Substitutions in a 65-residue minibinder against ribonuclease VapC

The target is ribonuclease VapC from Nocardioides; the sequence used may be one domain of it.

Target sequence: MYTAYVDSSLLVKVMLEEVESAAVREWVSGNIVLVSSRLLEAEMRRVAARSGIPQADASEALSYVNLVDVPPSAYFGAGIHPDPDLRTLDALHVTVATMIGVDAIATYDVKMAATANAVGLAVITPS

Starting binder sequence: MIKYWSEKELKEFAKERWKDKKTGKISLKYYKGRAKFYKKHYGESEEGEKYLKENFGELLELNKK

Structure prediction before any mutation:
């Protein structure tokens, strides 16, 4: 079954009204298995707090995604990631994605997209 | 409503994704691009080899060669 790792740049479109939001809402409702780390929950709830959006909306968006506990070894794997310009949180996300064995990273973030391609993962940008 | 996966559930899910469908054996060849990246950047350092052994040792050919 096709499996995609989603990050906050994509999932926030479910909570917000942006040009991509309609496409994202349709895409997350499809038959793709959506996964991410529990770090995504913190990110989404911080976005909701900053934007004055109810936490229930963050919870609804997160309900589309299976949230994986970050394995203890992922911190080491992320820490030694070869790209010196990759931010820690993104290094953790891509590390967890590779541990799960996803087919793609679904993201609107240009740096994350480049990072995914470098590790041999496909990139999804719903439109 | 939110679905949480433990580390155990992650490992069980990942194990099925790394299998060669014909042999049932774990193979880095199945994920050719990803295997190349990890061997290049992680597999040639003591730290990277330790990481690969600890996390993929039973599942990756790096510990079976």
């Amino acid at each position: 079954m096709y499996t995609a790792y989603v990050d906050s740049s994509l999932l926030v479109k479910v909570m917000l009204e942006e040009v991509e939001s309609a496409a994202v809402r349709e895409w997350v409702s499809g038959n793709i298995v959506l996964v991410s780390s529990r770090l995504l929950e913190a990110e989404m709830r911080r976005v909701a707090a900053r934007s004055g959006i109810p936490q229930a909306d963050a919870s609804e968006a997160l309900s589309y995604v299976n949230l994986v506990d970050v394995p203890p070894s992922a911190y080491f794997g992320a820490g030694i990631h070869p790209d010196p310009d990759l931010r820690t949180l993104d290094a953790l996300h891509v590390t967890v994605a590779t541990m799960i064995g996803v087919d793609a990273i679904a993201t609107y973030d240009v740096k994350m997209a480049a990072t995914a391609n470098a590790v041999g993962l496909a990139v999804i940008t719903p439109s | 409503m939110i679905k949480y996966w433990s580390e155990k559930e992650l490992k069980e899910f990942a194990k099925e994704r790394w299998k060669d469908k014909k042999t049932g054996k774990i193979s880095l060849k199945y994920y050719k691009g990803r295997a190349k990246f990890y061997k290049k950047h992680y597999g040639e350092s003591e730290e990277g080899e330790k990481y690969l052994k600890e996390n993929f040792g039973e599942l990756l050919e790096l510990n079976k060669k």

Everything below is computed: the structures, and the judgements of how well each design binds, are predictions, and none of it was tested at the bench.

1. The first step compared a double substitution, T23->A and Y38->L, with the starting design, which served as the first baseline. T23 sits in the binder's helix 1 and had no steady contact with the target. Y38, in helix 2, hydrogen-bonded to target T98 and packed against it. Predicted affinity was far higher with the pair, and both changes were carried forward. Neither new residue made a steady contact of its own, so L38 had given up the T98 interaction without replacing it. Elsewhere, binder Y30 now packed on target G120, L121 and A122, while Y42 lost its contact with P82 and Y51 its contact with M99. The local contacts do not explain so large a gain, and because the two changes came together, neither can be given the credit.

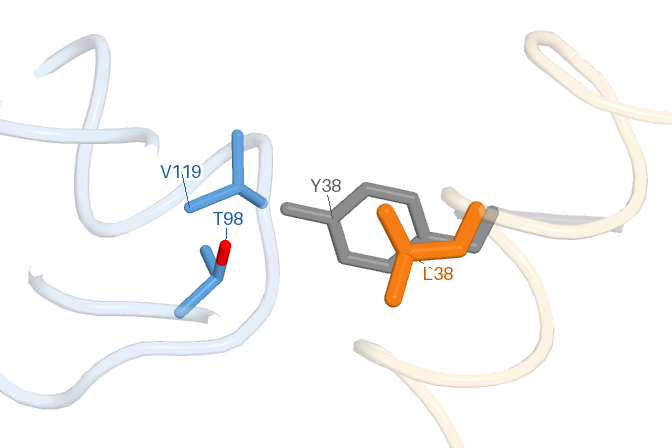
Close-up of Y38->L with target residues T98 and V119; the old side chain is gray, the new one orange and the target's residues blue. Here and below, any dashes link polar atoms that lie close in one sampled model; only those that persist from model to model count as bonds in the text.

2. Next came Y4->D, in the binder's first strand. Y4 packed on target R38, E41 and L67 and also hydrogen-bonded to E41. With aspartate there, predicted affinity was lower, and the baseline kept its tyrosine. D4 formed a salt bridge with R38, a sensible pairing of opposite charges, but the contacts with E41 and L67 were gone. I2 also lost its packing on S59, and W5 its hydrogen bond to N66. The likely reason is that a short acid cannot replace the broad surface of tyrosine, and that one salt bridge did not make up the difference.

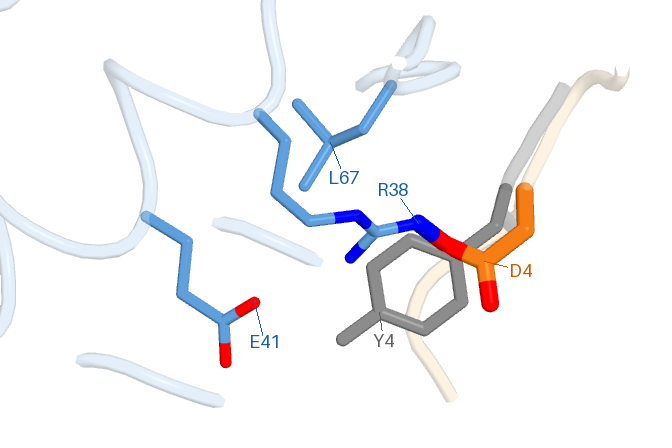
Close-up of Y4->D with target residues R38, E41 and L67.

3. F37->V changed a residue in the middle of helix 2. F37 packed on four target residues: H81, P82, A118 and V119. Valine is also apolar, but much smaller. Predicted binding was greatly reduced, and F37 stayed in the baseline. V37 still touched V119, and G120 as well, but no longer reached H81, P82 or A118. Binder H41 picked up contacts with H81 and V119, which evidently did not compensate. The loss probably reflects the missing aromatic bulk, since the replacement kept the apolar character and gave up the size.

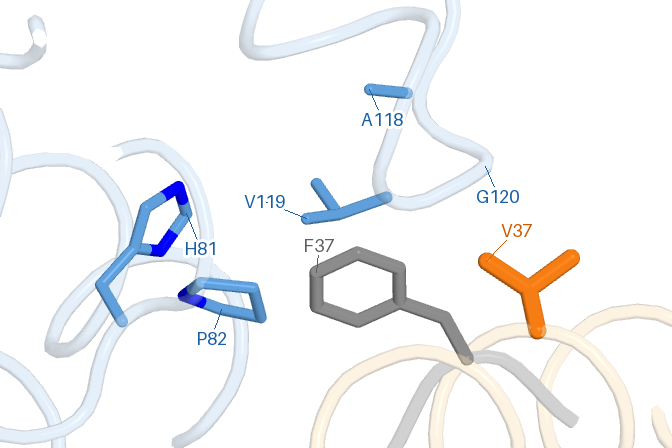
Close-up of F37->V with target residues H81, P82, A118, V119 and G120.

4. In the loop between helices 1 and 2, I26->T replaced an apolar side chain with a smaller, polar one. I26 had no steady contact with the target. Predicted binding was essentially unchanged, so the substitution was not adopted. T26 made no steady contact either, and the one difference at the interface was distant: Y51 again packed on target M99. A neutral result is what one would expect where the side chain does not meet the target.

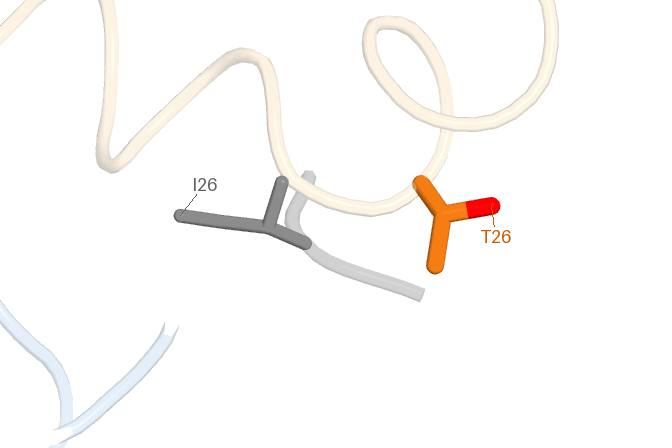
Close-up of I26->T, with the old binder laid onto the new pose; no target residue is close enough to be drawn.

5. S6->T was a conservative change in the loop between the binder's strand and helix 1. S6 made only marginal contact with target D69. Threonine keeps the hydroxyl and adds a methyl group. Predicted affinity did not move appreciably, and the baseline kept serine. T6 grazed D69 just as S6 had, so the extra methyl group seems to have found nothing new to touch.

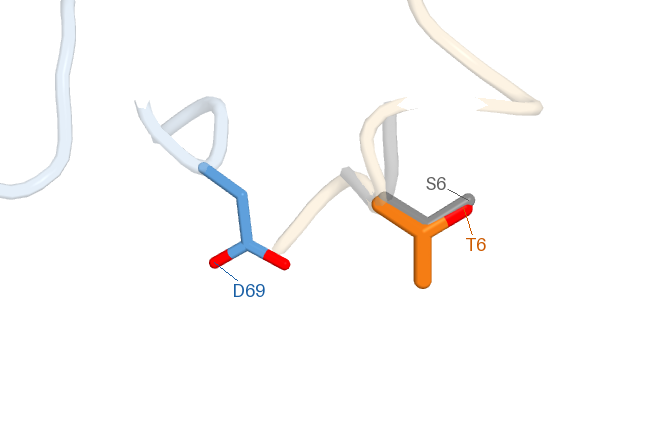
Close-up of S6->T with target residue D69.

6. The substitution G33->K put a long, positively charged side chain in helix 2, where glycine had none. G33 had no steady contact with the target. Predicted affinity was higher, and K33 joined the baseline. The lysine hydrogen-bonded to the backbone of target N117 and packed on G120. Y31 also gained packing on D103, while L10 lost its contact with M99. A reasonable inference is that the longer side chain helped by reaching a part of the target that glycine could not.

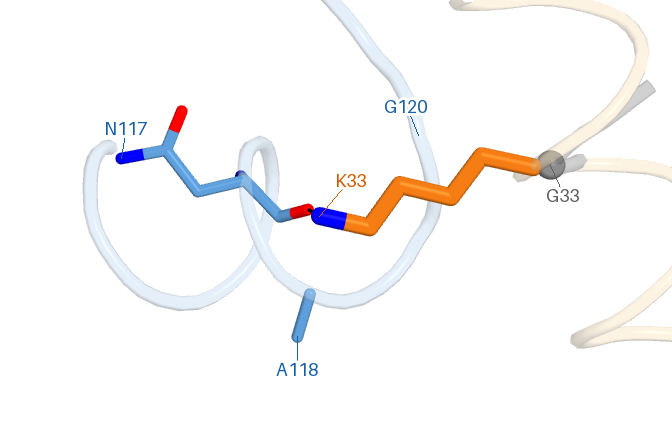
Close-up of G33->K with target residues N117, A118 and G120.

7. S6->T was then tried again, this time with K33 present. As before, S6 only just met target D69. The outcome repeated too: predicted binding was about the same, and serine was retained. T6 had the same marginal contact with D69. Two backgrounds now gave the same answer, which suggests that this small change matters little here.

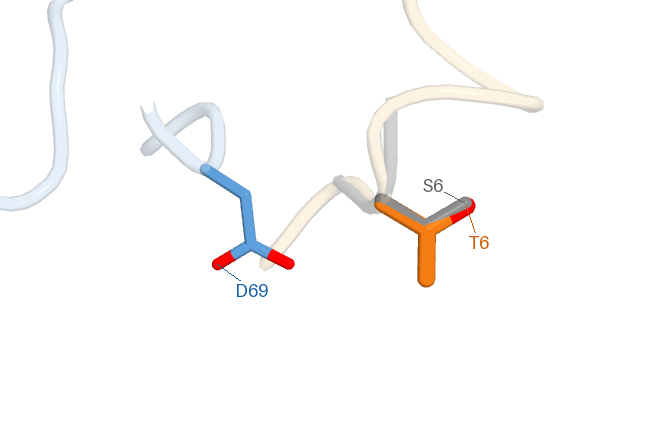
Close-up of S6->T, in the background containing K33, with target residue D69.

8. Two substitutions came together in this step, L10->M in helix 1 and N63->L near the end of helix 3. L10 packed on target V68, P71 and I100, whereas N63 had no steady target contact. Predicted affinity was about level with the baseline, and neither change was kept. M10 held all three of the leucine's contacts and added M99; L63 still touched nothing on the target. Methionine is apolar like leucine, which may be why it was accommodated, but the pair cannot show what either change does alone.

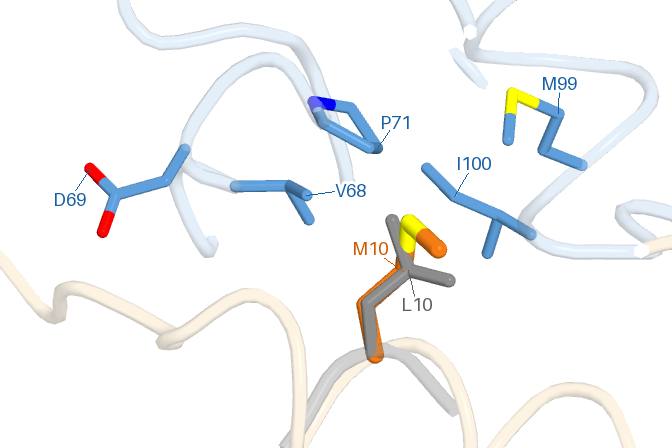
Close-up of L10->M with target residues V68, D69, P71, M99 and I100.

9. A triple substitution followed: F13->E in helix 1, with Y31->W and F37->Y in helix 2. F13 packed on target T3 and I100. Y31 hydrogen-bonded to D103 and to the backbone of V102 and D103, and F37 covered H81, P82, A118 and V119. Predicted binding was far weaker, and all three changes were dropped. E13 had no steady contact. W31 packed on G101, V102 and D103 but lost the tyrosine's hydrogen bonds, and Y37 lost H81. Binder R17 also lost its salt bridge with D103. Putting a charge in place of an apolar aromatic at position 13 is a plausible contributor, but the three effects cannot be separated.

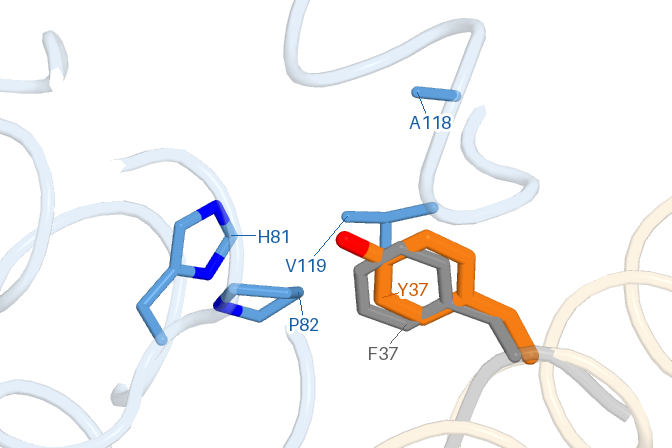
Close-up of F37->Y with target residues H81, P82, A118 and V119.

10. I2->K replaced an apolar residue near the binder's N-terminus with a charged one. I2 packed on target S59, L62 and L67. Predicted affinity was lower, and isoleucine stayed. K2 made only a slight contact with N66 and none of the earlier ones. The neighboring K3 shifted its hydrogen bonding from the backbone of S63 to that of L62 and V65, and Y4 lost its packing on E41. The likely cause is that a charged side chain is a poor substitute for apolar packing against two leucines.

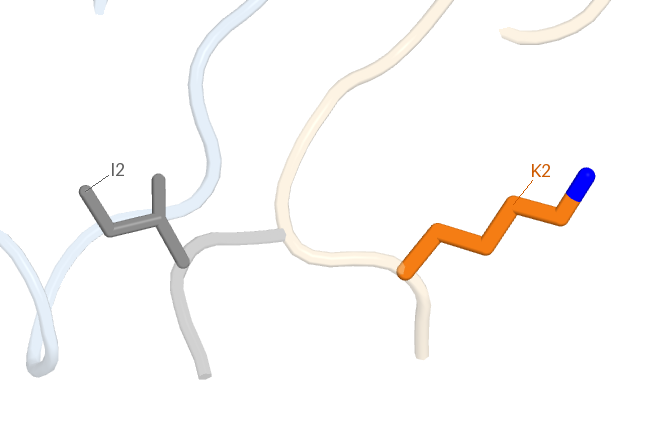
Close-up of I2->K, with the old binder laid onto the new pose; no target residue is close enough to be drawn.

11. Three substitutions were combined here: L10->M and K21->M in helix 1, and I26->T in the following loop. L10 packed on target V68, P71 and I100, K21 formed a salt bridge with D103, and I26 had no steady contact. Predicted binding improved, and all three were carried forward. M10 again added M99 to the leucine's contacts, and T26 came just within reach of D103. M21 touched nothing steadily, so the K21 salt bridge was lost, and Y31 lost its contacts with D103 as well. The gain came in spite of those losses, and the contacts do not settle its source. I26->T had been neutral alone in an earlier background, but K21->M had not been tried separately.

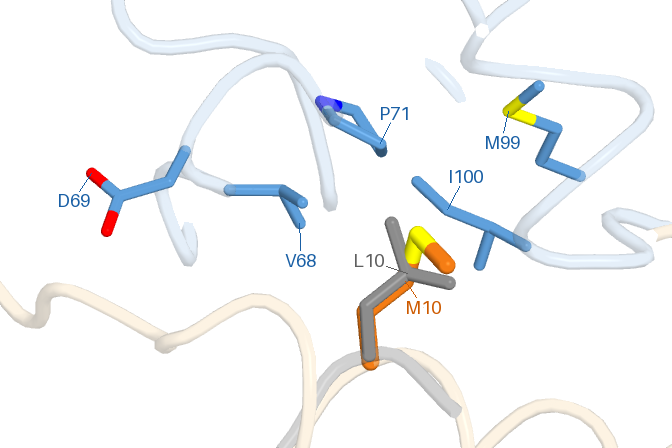
Close-up of L10->M, from the triple substitution, with target residues V68, D69, P71, M99 and I100.

12. T26->R and F37->Y were tested as a pair. T26 had only a glancing contact with target D103, while F37 packed on H81, P82, A118 and V119. Predicted affinity was lower, and both positions stayed as they were. R26 formed a salt bridge with D103 and hydrogen-bonded to the backbone of M1, yet these apparent gains did not bring a better prediction. Y37 kept P82, A118 and V119 but lost H81. The added hydroxyl may suit this largely apolar contact less well, though the pairing leaves that unproven.

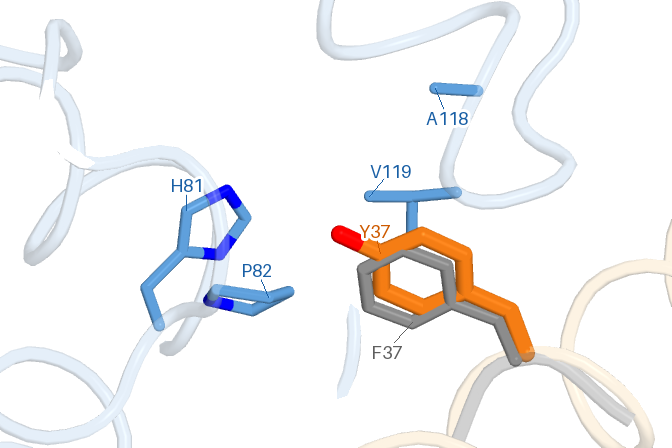
Close-up of F37->Y, from the pair with T26->R, with target residues H81, P82, A118 and V119.

13. Y30->E placed an acid at the start of helix 2. Y30 packed on target G120, L121 and A122. Predicted binding was reduced, and the tyrosine was retained. E30 had only a faint contact with G120 and none with L121 or A122, and R17 lost its packing on T3. Glutamate offers neither the aromatic surface nor the apolar character of tyrosine, which probably accounts for the lower prediction.

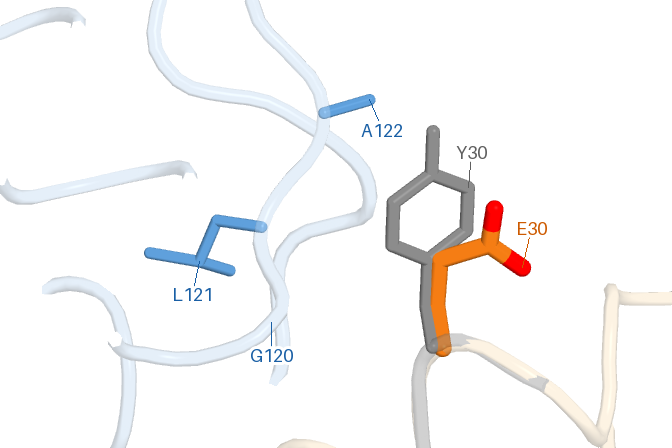
Close-up of Y30->E with target residues G120, L121 and A122.

14. N63->L returned, now as a single substitution in the background containing M10, M21 and T26. N63, near the end of helix 3, had no steady contact with the target. Predicted affinity was higher, and L63 entered the baseline. Leucine made no steady contact either. The differences lay elsewhere: W18 packed on G101, and Y31 hydrogen-bonded to D103 and the backbone of V102, while Y42 lost P82. Nothing at position 63 itself explains the improvement, and the same change had brought no gain when paired with L10->M earlier.

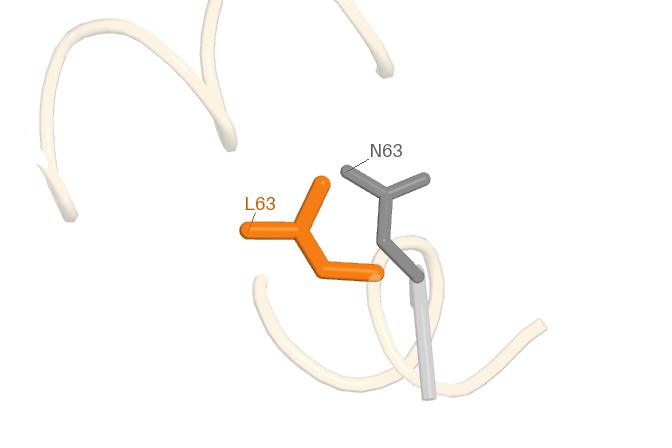
Close-up of N63->L; no target residue is close enough to be drawn.

15. F37->D put a short, negatively charged side chain at the helix 2 position that packed on target H81, P82, A118 and V119. Predicted affinity was far lower, and phenylalanine stayed in the baseline. D37 touched only V119 and G120, and Y30 lost its packing on G120 and L121, though it gained hydrogen bonds to the backbone of D103 and A122. Aspartate lacks both the size and the apolar surface of phenylalanine, a likely reason for the large drop.

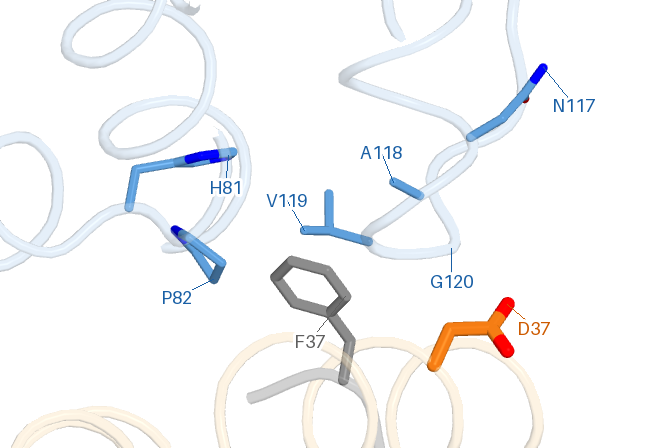
Close-up of F37->D with target residues H81, P82, N117, A118, V119 and G120.

16. I2->K was tried once more, now with Y31->L in helix 2. I2 packed on target S59, L62 and L67, and Y31 hydrogen-bonded to D103 and to the backbone of G101 and V102. Predicted binding was reduced, and neither change was adopted. K2 only skimmed N66, and L31 had no steady contact, so the tyrosine's hydrogen bonds were gone. The result at position 2 agrees with the earlier single test, but how much Y31->L added is unknown.

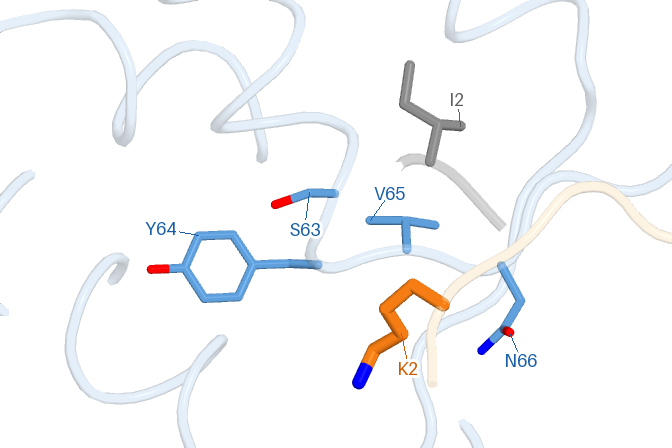
Close-up of I2->K, with the old binder laid onto the new pose and target residues S63, Y64, V65 and N66.

17. F56->Y added a hydroxyl to an aromatic residue in helix 3. F56 packed on target T98 and M99. Predicted affinity was about the same, and phenylalanine was kept. Y56 preserved both contacts and gained a hydrogen bond to T98. That extra bond brought no clear predicted benefit, so either aromatic appears acceptable here.

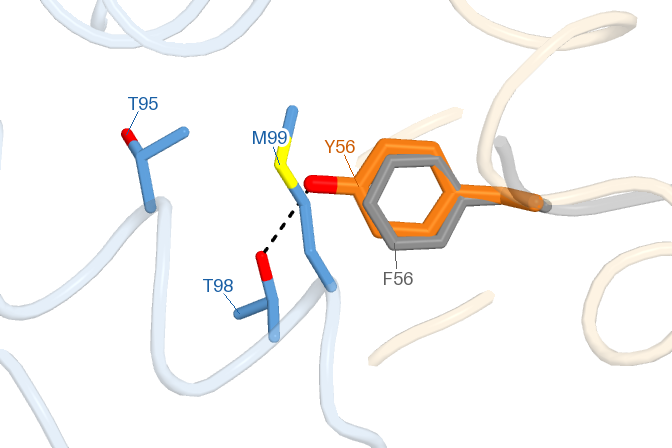
Close-up of F56->Y with target residues T95, T98 and M99.

The best design overall was the baseline set in step 14. It carries L10->M, K21->M, T23->A, I26->T, G33->K, Y38->L and N63->L, and its predicted affinity is far higher than that of the starting design.

Final binder sequence: MIKYWSEKEMKEFAKERWKDMKAGKTSLKYYKKRAKFLKKHYGESEEGEKYLKENFGELLELLKK

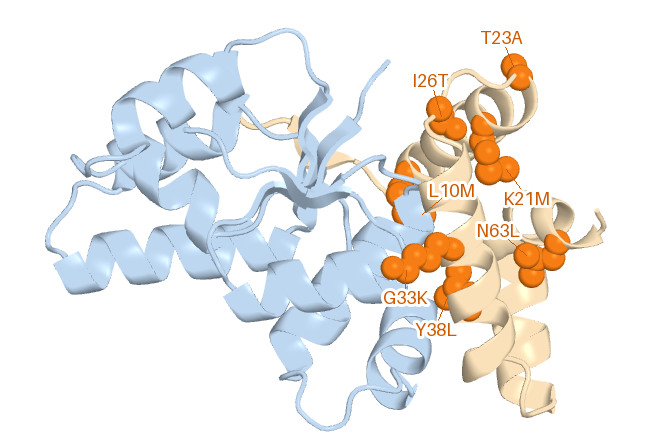
The whole final complex, with the target in pale blue, the binder in pale orange and the side chains that differ from the start shown as orange spheres.

What the predictions favor is a binder that meets this target with apolar and aromatic side chains, and adds polar contacts where they do not cost that packing. Position 37 is the clearest case. It wants a phenylalanine against target H81, P82, A118 and V119: valine and aspartate were each far worse alone, and tyrosine appeared only in combinations that also fell short. Position 2 favors an apolar residue facing S59, L62 and L67, and lysine is best avoided. Tyrosine is favored over aspartate at position 4, beside R38, E41 and L67, and over glutamate at position 30, beside G120, L121 and A122.

At position 33, a lysine that can reach N117 and G120 is favored over glycine. Position 10 needs an apolar side chain against V68, P71 and I100; methionine is in the best design, but its own contribution was never isolated. Position 56 accepts phenylalanine or tyrosine, and position 6 serine or threonine.

Other lessons are less certain. F13 and Y31 make contacts that look worth keeping, but their replacements were tested only alongside other changes. Leucine at position 63 helped in one background without touching the target, and the large gain from A23 and L38 belongs to the pair. A new salt bridge or hydrogen bond is not enough by itself: D4 gained one without a better prediction, and so did R26, though in a pair. The safest course is to protect the apolar contacts first, then add charge at the edges where the target offers a partner.